The surface covered by this binder was a patchwork of loops, short strands and a little helix on a peptidase inhibitor of family I36 from Amycolatopsis, possibly one domain of a larger protein. It offered exposed backbone for hydrogen bonds, aromatic and proline rings for packing, and a lysine for charge pairing.

Target sequence: MFVMLLGTASLVAAPSTANADASCPYLRLCIWDGFNYNGAKEYLFECKLINIGEFGWSDRTKSFKNNQSPGTVATFFNWDGQKWVYLDRSVAPGFIPVVNFPIRTTDAIQVC

Starting binder, a 94-residue minibinder: QTEEEVIEEVKKVLKKKKGKNKVLAKNLTLAQAEKLHAKIIAKAKKKGFKVFAAIDKEFKELEVDAQNKKGRKISFQPRLDDEGSLALYVYDQQ

A model of the two together, with the target as the first chain:
């Protein structure tokens, strides 16, 4: 039995959902802490500035999908100790399997 | 709209250097969408795209994200429209 399912298992235990883990449902912004939509995933869908450091996601973003309605802009920020500093933006649809170096330092996202 | 007509439209989308967002099929059953999903993956790979594919059965979304070496990025998404009917969407990202 096989677990062909096992063939998907780089992070084995969590992972047989890895294919589902690479999904990003419509109207969401999804971030991953591995490249190519691997690793842990977080869904963001509230249209506001979300401090992702508050739930342990600072400096972790390595891939993302902006699958919000077309034209919706997500903006990525770094905290420099005093203010939010713009890093980059994504206009939906944005499917980035390897983010640029600035986005890897993201501390907050204005989701729309 | 037959499966063959839809796949011919998919092939045209893959051949273009860029395109616009559009809907290639409407009123699909989930089984039809699953079959299209598999065929779209195969066609995109044959055209030299790197493919990231995912299925979310709860939301009835069957993503195929394709990217080629020239930077063309296309997402084919069977997903529900605003009326709750399953349709095949194409999103072209440049």
């Amino acid at each position: 039995m096989f677990v062909m399912l096992l063939g998907t298992a780089s992070l084995v235990a969590a992972p047989s959902t890895a294919n589902a883990d690479a999904s990003c449902p419509y109207l969401r912004l999804c971030i991953w802490d591995g490249f190519n939509y691997n690793g842990a995933k977080e869904y963001l869908f509230e249209c506001k500035l979300i401090n992702i450091g508050e739930f342990g996601w600072s400096d972790r973003t390595k891939s993302f999908k902006n699958n919000q309605s077309p034209g919706t802009v997500a903006t990525f920020f770094n905290w420099d100790g005093q203010k939010w500093v713009y890093l980059d933006r994504s206009v939906a649809p944005g499917f980035i399997p390897v983010v640029n170096f600035p986005i890897r330092t993201t501390d907050a996202i204005q989701v729309c | 709209q037959t499966e063959e007509e839809v796949i011919e439209e998919v092939k045209k989308v893959l051949k273009k250097k860029k395109g616009k967002n559009k809907v290639l099929a409407k009123n699909l059953t989930l089984a039809q969408a699953e079959k299209l999903h598999a065929k779209i993956i195969a066609k995109a790979k044959k055209k030299g795209f790197k493919v990231f594919a995912a299925i979310d059965k709860e939301f009835k979304e069957l993503e195929v994200d394709a990217q080629n070496k020239k930077g063309r990025k296309i997402s084919f998404q069977p997903r529900l429209d605003d009326e709750g009917s399953l349709a095949l969407y194409v999103y072209d990202q440049q």

The binder met this surface mainly with its strands. Its Phe52 lay against target Asn36, Tyr37 and Pro97, while Ala54, Phe59, Glu61, Glu63 and Arg79 lined the target stretch from Ala22 to Tyr26. Binder Glu63 and Asp65 paired with target Lys65, and binder Tyr91 and Gln93 covered the area around target Pro93.

All structures and effects described here came from calculations on the interface, and none was measured in an experiment. Each candidate was built from the best design so far and compared with it. Changes always refer to binder residues.

The first candidate combined Glu63Lys, Gln77Ser and Arg79Ala, and it came out behind in the prediction. No reliable binding arrangement emerged. Glu63 had hydrogen-bonded to the backbone of target Cys24 and formed a salt bridge with target Lys65, which a lysine would probably repel. The other changes shortened side chains that had reached target Asn67 and Tyr26, so the blame could not be assigned.

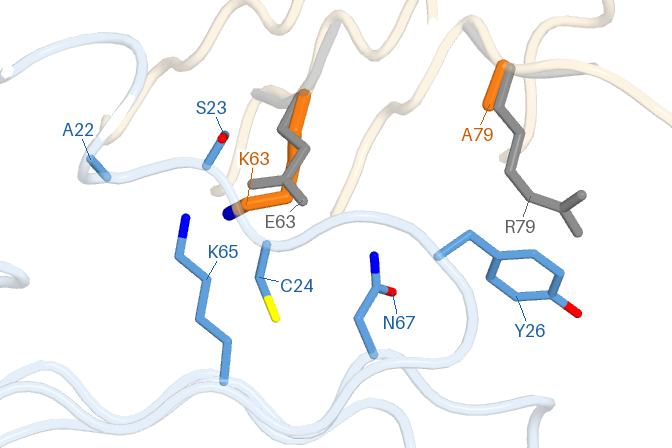
Glu63Lys and Arg79Ala overlaid on the earlier pose near target Cys24, Tyr26 and Lys65, with old side chains gray, new ones orange and target residues blue. The close-ups each come from a single predicted structure, whose polar contacts are dashed; the discussion ignores those that don't recur across predictions.

Ala54Val, Ile55Leu and Phe59Trp together were predicted to impair binding, and the binder's placement became uncertain. Ala54, in the second strand, had sat against target Ala22 and Ser23, Ile55 had grazed Asn19 and Ala20, and the loop residue Phe59 had rested on Pro25. Extra bulk at 54 or 59 may have crowded these contacts.

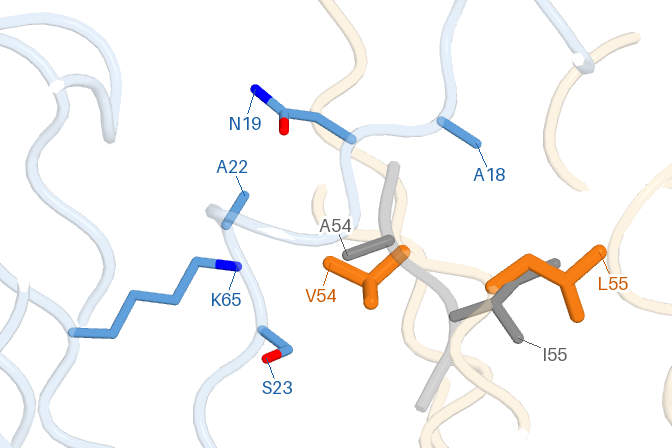
Ala54Val and Ile55Leu beside target Asn19, Ala22 and Ser23.

With Lys47Arg, Asp56His and Glu61Gln, the next candidate came out far ahead in the prediction. His56 packed against target Ser23 and Pro25, which the aspartate had only brushed. Gln61, in the third strand, kept the glutamate's contact with Pro25 and its hydrogen bond to the Tyr26 backbone, and added a bond to the Cys24 backbone. An amide can donate as well as accept hydrogen bonds, which plausibly suited this exposed backbone. Binder Glu63 also settled against Ser23, while helix position 47 made no lasting target contact. The individual contributions were not separated, and all three changes were carried forward.

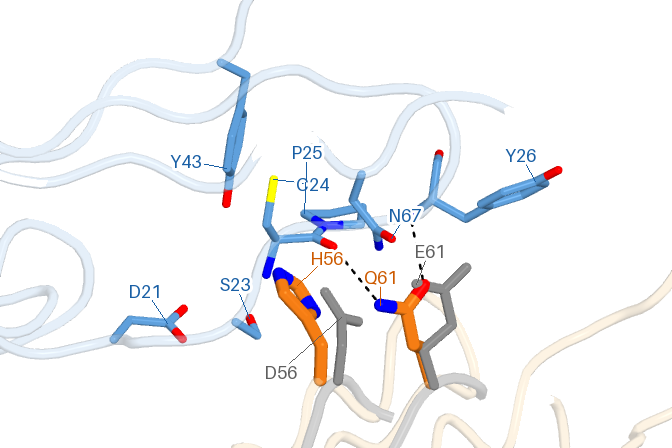
Glu61Gln and Asp56His with target Ser23, Cys24, Pro25 and Tyr26.

Arg79Met alone was expected to hurt binding severely, leaving no convincing model of the complex. From the fourth strand, the arginine had lain against target Tyr26. Methionine is also long and flexible, so the result suggested that the flat, positively charged tip of arginine mattered beside the aromatic ring.

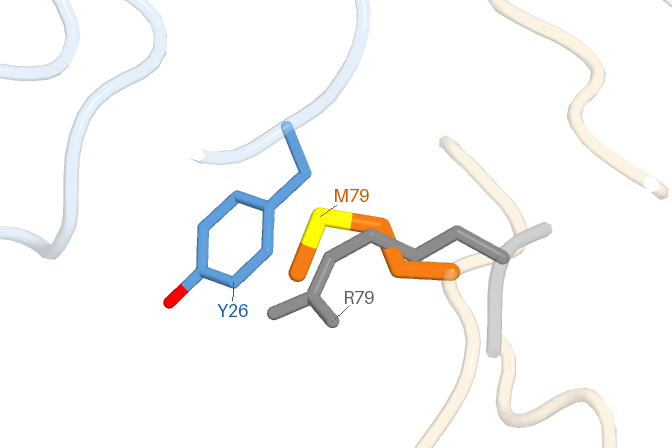
Arg79Met overlaid on the earlier pose beside target Tyr26.

A candidate carrying Ala54Pro, Glu63Asn and Asp92Arg fell far behind in the prediction and could not be placed with confidence. Proline removes a backbone NH and tends to disrupt strands, and the shorter, neutral Asn63 could not form a salt bridge with target Lys65. Either might have been enough. Asp92 had made only glancing contact with target Pro93.

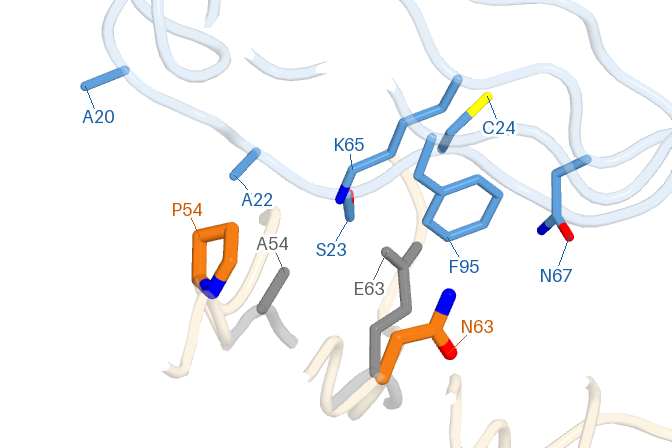
Glu63Asn and Ala54Pro overlaid on the earlier pose near target Ala22, Cys24 and Lys65.

Glu63Thr by itself was predicted to impair binding greatly, with no dependable pose. Threonine generally suits a strand, but it apparently lacked the reach and charge with which glutamate had engaged target Ser23, Cys24 and Lys65 at once.

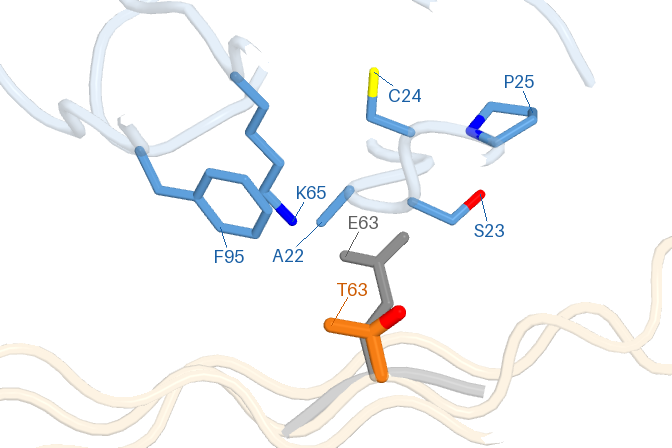
Glu63Thr overlaid on the earlier pose near target Ser23, Cys24 and Lys65.

Pro78Phe, in the fourth strand, was expected to help binding. Neither residue had a steady hold on the target, but new contacts appeared elsewhere. Binder Glu63 hydrogen-bonded to target Ser23, and binder Lys73 packed against target Phe95 and bonded to its backbone. Removing the proline may have made the strand more regular and positioned its neighbors better. Phe78 was kept.

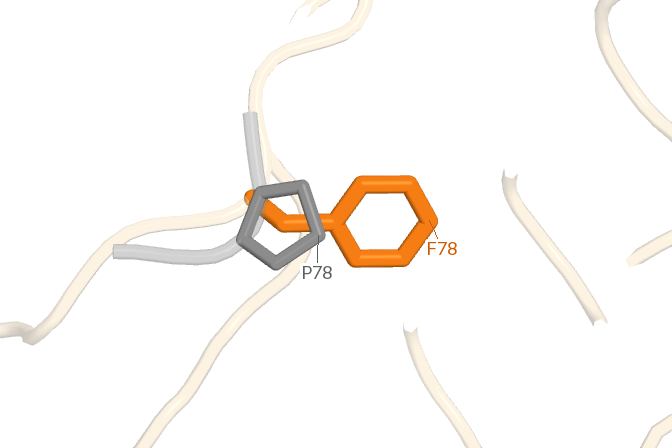
Pro78Phe, with no target residue close enough to be drawn.

The combination of Ala54Gln, Ile74Val and Arg79Leu came out far behind in the prediction, and its docking was unresolved. Glutamine put a long side chain where alanine had fitted against target Ala22 and Ser23, and leucine removed the arginine from target Tyr26, a loss already costly with methionine. Ile74 had only skimmed target Phe95.

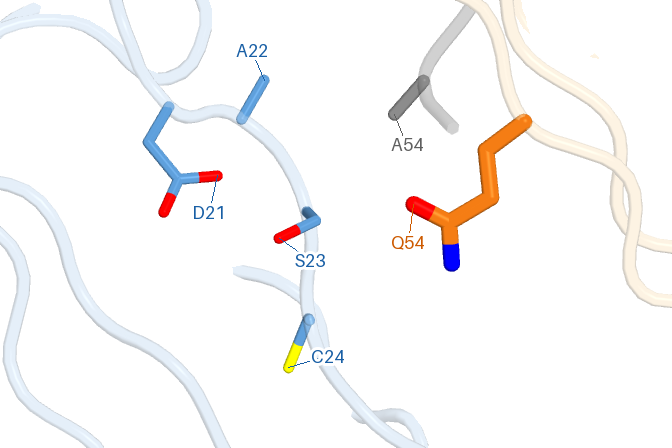
Ala54Gln beside target Asp21, Ala22, Ser23 and Cys24.

A large loss of binding was predicted for Phe52Glu, Phe59Tyr and Arg79Ile, which yielded no trustworthy arrangement. Glutamate replaced a ring that had covered target Asn36, Tyr37 and Pro97, and a charge is probably a poor match for that largely nonpolar patch. Since Arg79 was lost too, little could be learned about the added hydroxyl at 59, near target Pro25.

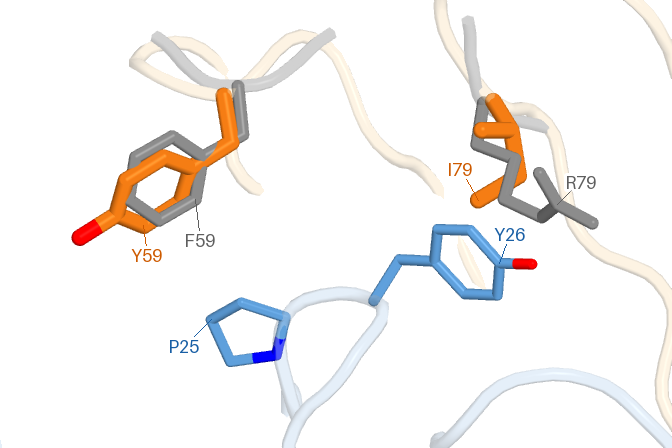
Phe59Tyr and Arg79Ile overlaid on the earlier pose beside target Pro25 and Tyr26.

Ala54Met, Glu63Asp and Tyr91Trp were expected to hurt binding badly. The modelled binder adopted a different pose. Met54 and Asp63 lay against target Val98 instead of the region around Ser23, and Trp91 met target Asp88, Asn100 and Pro102, whereas Tyr91 had covered Pro70 and Pro93. These new contacts evidently did not make up for the original fit.

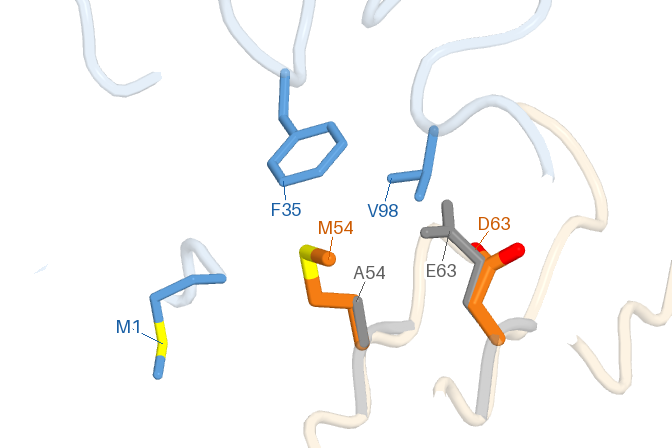
Ala54Met and Glu63Asp near target Phe35 and Val98, with the old binder overlaid on the new pose.

Glu34Lys, Lys45Glu and Leu86Ile jointly came out ahead in the prediction. None of these positions, two in the second helix and one in the fifth strand, held steady contact with the target before or after. However, binder Ile55 gained a backbone-to-backbone hydrogen bond with target Ala20, and binder His56 packed against that alanine. A subtle adjustment of the fold was possible, though the contacts did not reveal the cause. All three changes were retained.

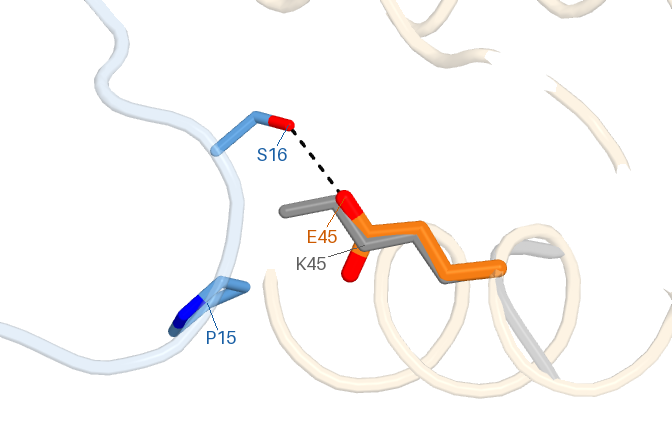
Lys45Glu near target Pro15 and Ser16, with the old binder overlaid on the new pose.

The single change Glu63Leu put the design far behind in the prediction, without a credible pose. Leucine could offer packing, but its side chain could neither hydrogen-bond to target Ser23 and Cys24 nor pair with target Lys65. The site appeared to need polar chemistry.

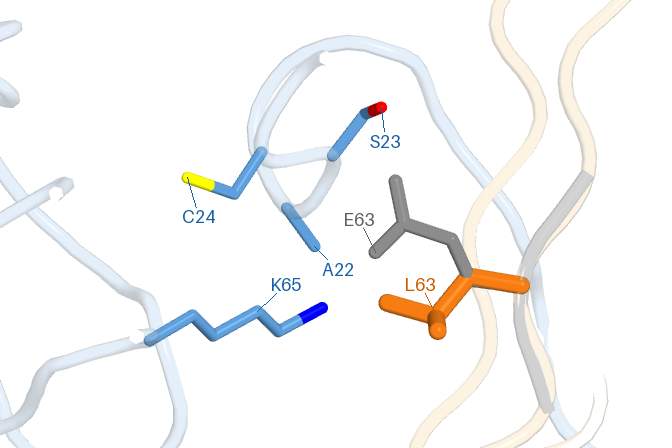
Glu63Leu overlaid on the earlier pose near target Ser23, Cys24 and Lys65.

Glu63Asp, now on its own, was predicted to impair binding sharply. Aspartate kept the charge but only grazed target Ser23, losing the hydrogen bonds and the salt bridge. The contacts of binder Ile55 and His56 with target Ala20 also disappeared. New packing of His56 on target Pro25 and a bond from binder Gln93 to the target Phe95 backbone did not compensate. The carboxylate seemed to need the full length of glutamate to reach its partners.

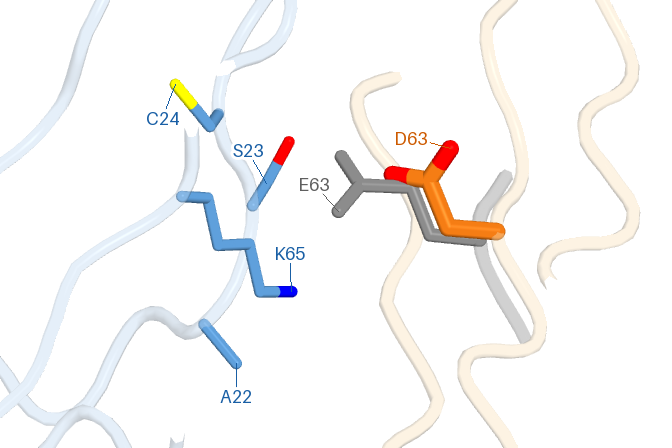
Glu63Asp beside target Ser23, Cys24 and Lys65.

Asp65Lys was expected to hurt binding greatly, and the complex could no longer be modelled reliably. Binder Asp65, in the third strand, had formed a salt bridge with target Lys65 and packed against target Phe95. Reversing its charge probably turned attraction into repulsion.

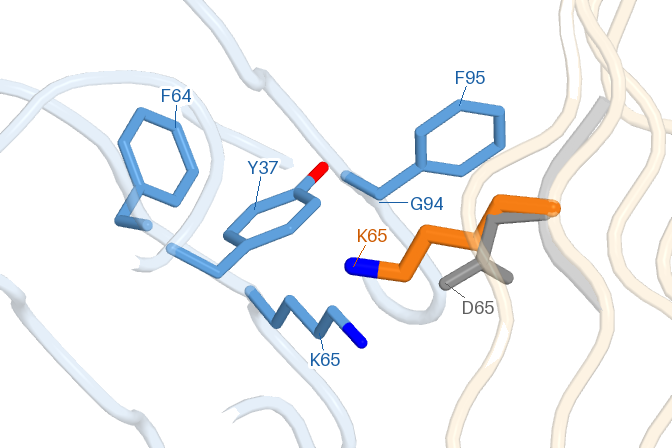
Asp65Lys overlaid on the earlier pose near target Lys65 and Phe95.

Next, Glu45Tyr, Ile55Met and Gln61Leu came out far behind in the prediction, with the binder's position left in doubt. Leucine could not reproduce the hydrogen bonds from Gln61 to the backbone of target Cys24 and Tyr26, a plausible cause. Methionine may also have disturbed position 55, which had packed against target Ala18 and bonded to Ala20. Glu45 had had no regular target partner.

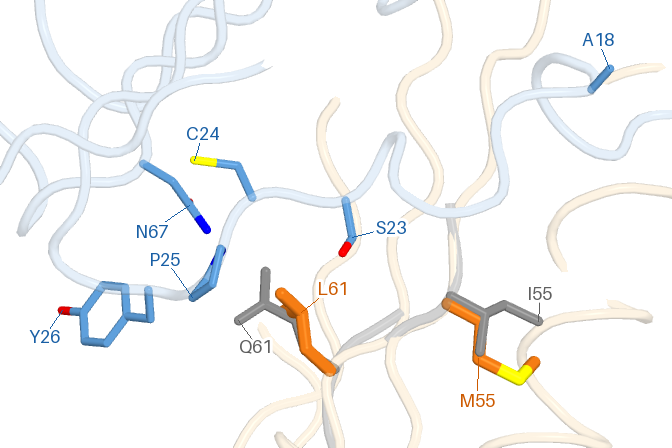
Gln61Leu and Ile55Met near target Ala18, Cys24, Pro25 and Tyr26.

For Phe59Ser, the prediction was a steep drop in binding and no well-defined pose. In the best design so far, this loop phenylalanine lay against both Pro25 and Arg28 of the target. Aromatic rings pack well on proline and arginine, and serine was presumably too small and polar to substitute.

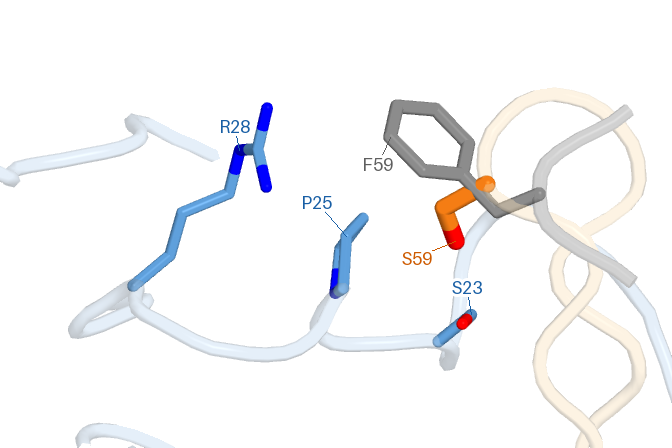
Phe59Ser overlaid on the earlier pose near target Pro25 and Arg28.

Three adjacent changes, Phe52Asp, Ala53Ser and Ala54Gly, were predicted to impair binding heavily and gave no secure placement. They removed the ring from target Asn36, Tyr37 and Pro97 and the methyl group from target Ala22 and Ser23. Ala53 had only brushed the region around target Ala18. Glycine may also have loosened the second strand.

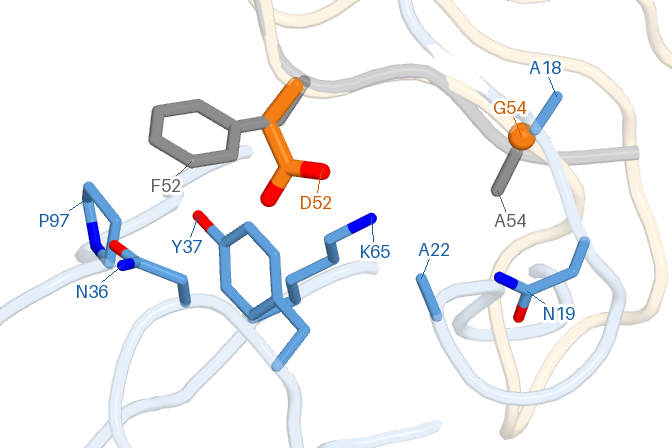
Phe52Asp and Ala54Gly overlaid on the earlier pose near target Ala22, Asn36, Tyr37 and Pro97.

Glu45Trp, Phe52Val and Arg79Gln left the candidate far behind in the prediction, and its binding mode was uncertain. Valine kept position 52 nonpolar but offered less surface to target Tyr37 and Pro97, while position 45 had lain outside the stable interface. The removal of Arg79 from target Tyr26 could have explained the result without either of them.

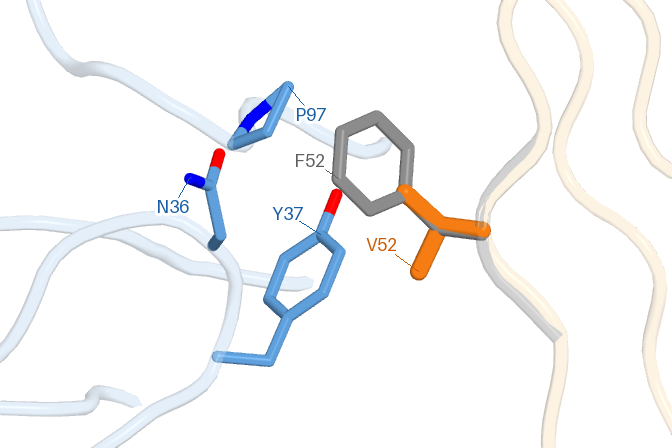
Phe52Val overlaid on the earlier pose near target Asn36, Tyr37 and Pro97.

Ile41Lys, in the second helix, was expected to hurt binding. The isoleucine had made no persistent target contact, and the lysine just reached target Ser16. Meanwhile binder Ile55 and His56 lost their contacts with target Ala20, suggesting that this helix influenced how the second strand met the target.

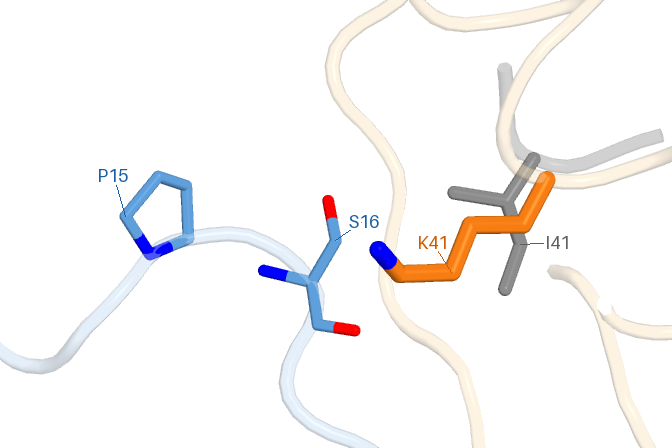
Ile41Lys near target Pro15 and Ser16.

The best design overall carried Glu34Lys, Lys45Glu, Lys47Arg, Asp56His, Glu61Gln, Pro78Phe and Leu86Ile. It came out far ahead of the starting binder in the prediction, with a confidently modelled interface.

Final sequence: QTEEEVIEEVKKVLKKKKGKNKVLAKNLTLAQAKKLHAKIIAKAEKRGFKVFAAIHKEFKQLEVDAQNKKGRKISFQFRLDDEGSIALYVYDQQ

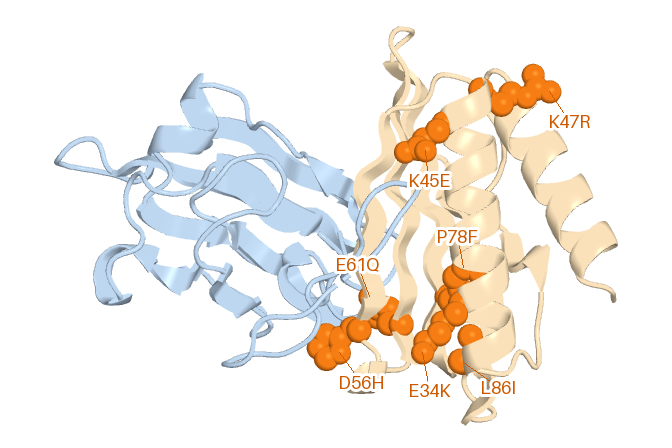
The whole final complex, with the target pale blue, the binder pale orange and side chains that differ from the start shown as orange spheres.

The predictions favored a binder with precisely placed polar groups at the center of its interface. Binder position 63 needed glutamate, with the charge and length to engage target Ser23, Cys24 and Lys65, and position 65 favored keeping aspartate beside the same lysine. Gln61 along the target backbone and His56 against target Ala20 and Ser23 were favored as part of a joint change.

Around this center, the predictions favored phenylalanine at binder position 59 against target Pro25 and Arg28, and arginine at 79 against target Tyr26. An aromatic ring at 52 and a small alanine at 54 also looked preferable, although their replacements were only tested alongside other changes. Binder Gln77 bonded to target Asn67, and binder Gln67, Lys73, Tyr91 and Gln93 covered the area around target Pro93 and Phe95, but none was varied alone.

Behind the interface, the predictions favored phenylalanine over proline at binder position 78 and isoleucine over lysine at 41, apparently through effects on contacts elsewhere. They argued against placing a positive charge opposite target Lys65, shortening or neutralizing binder Glu63, and stripping away the large side chains that covered target Pro25 and Tyr26.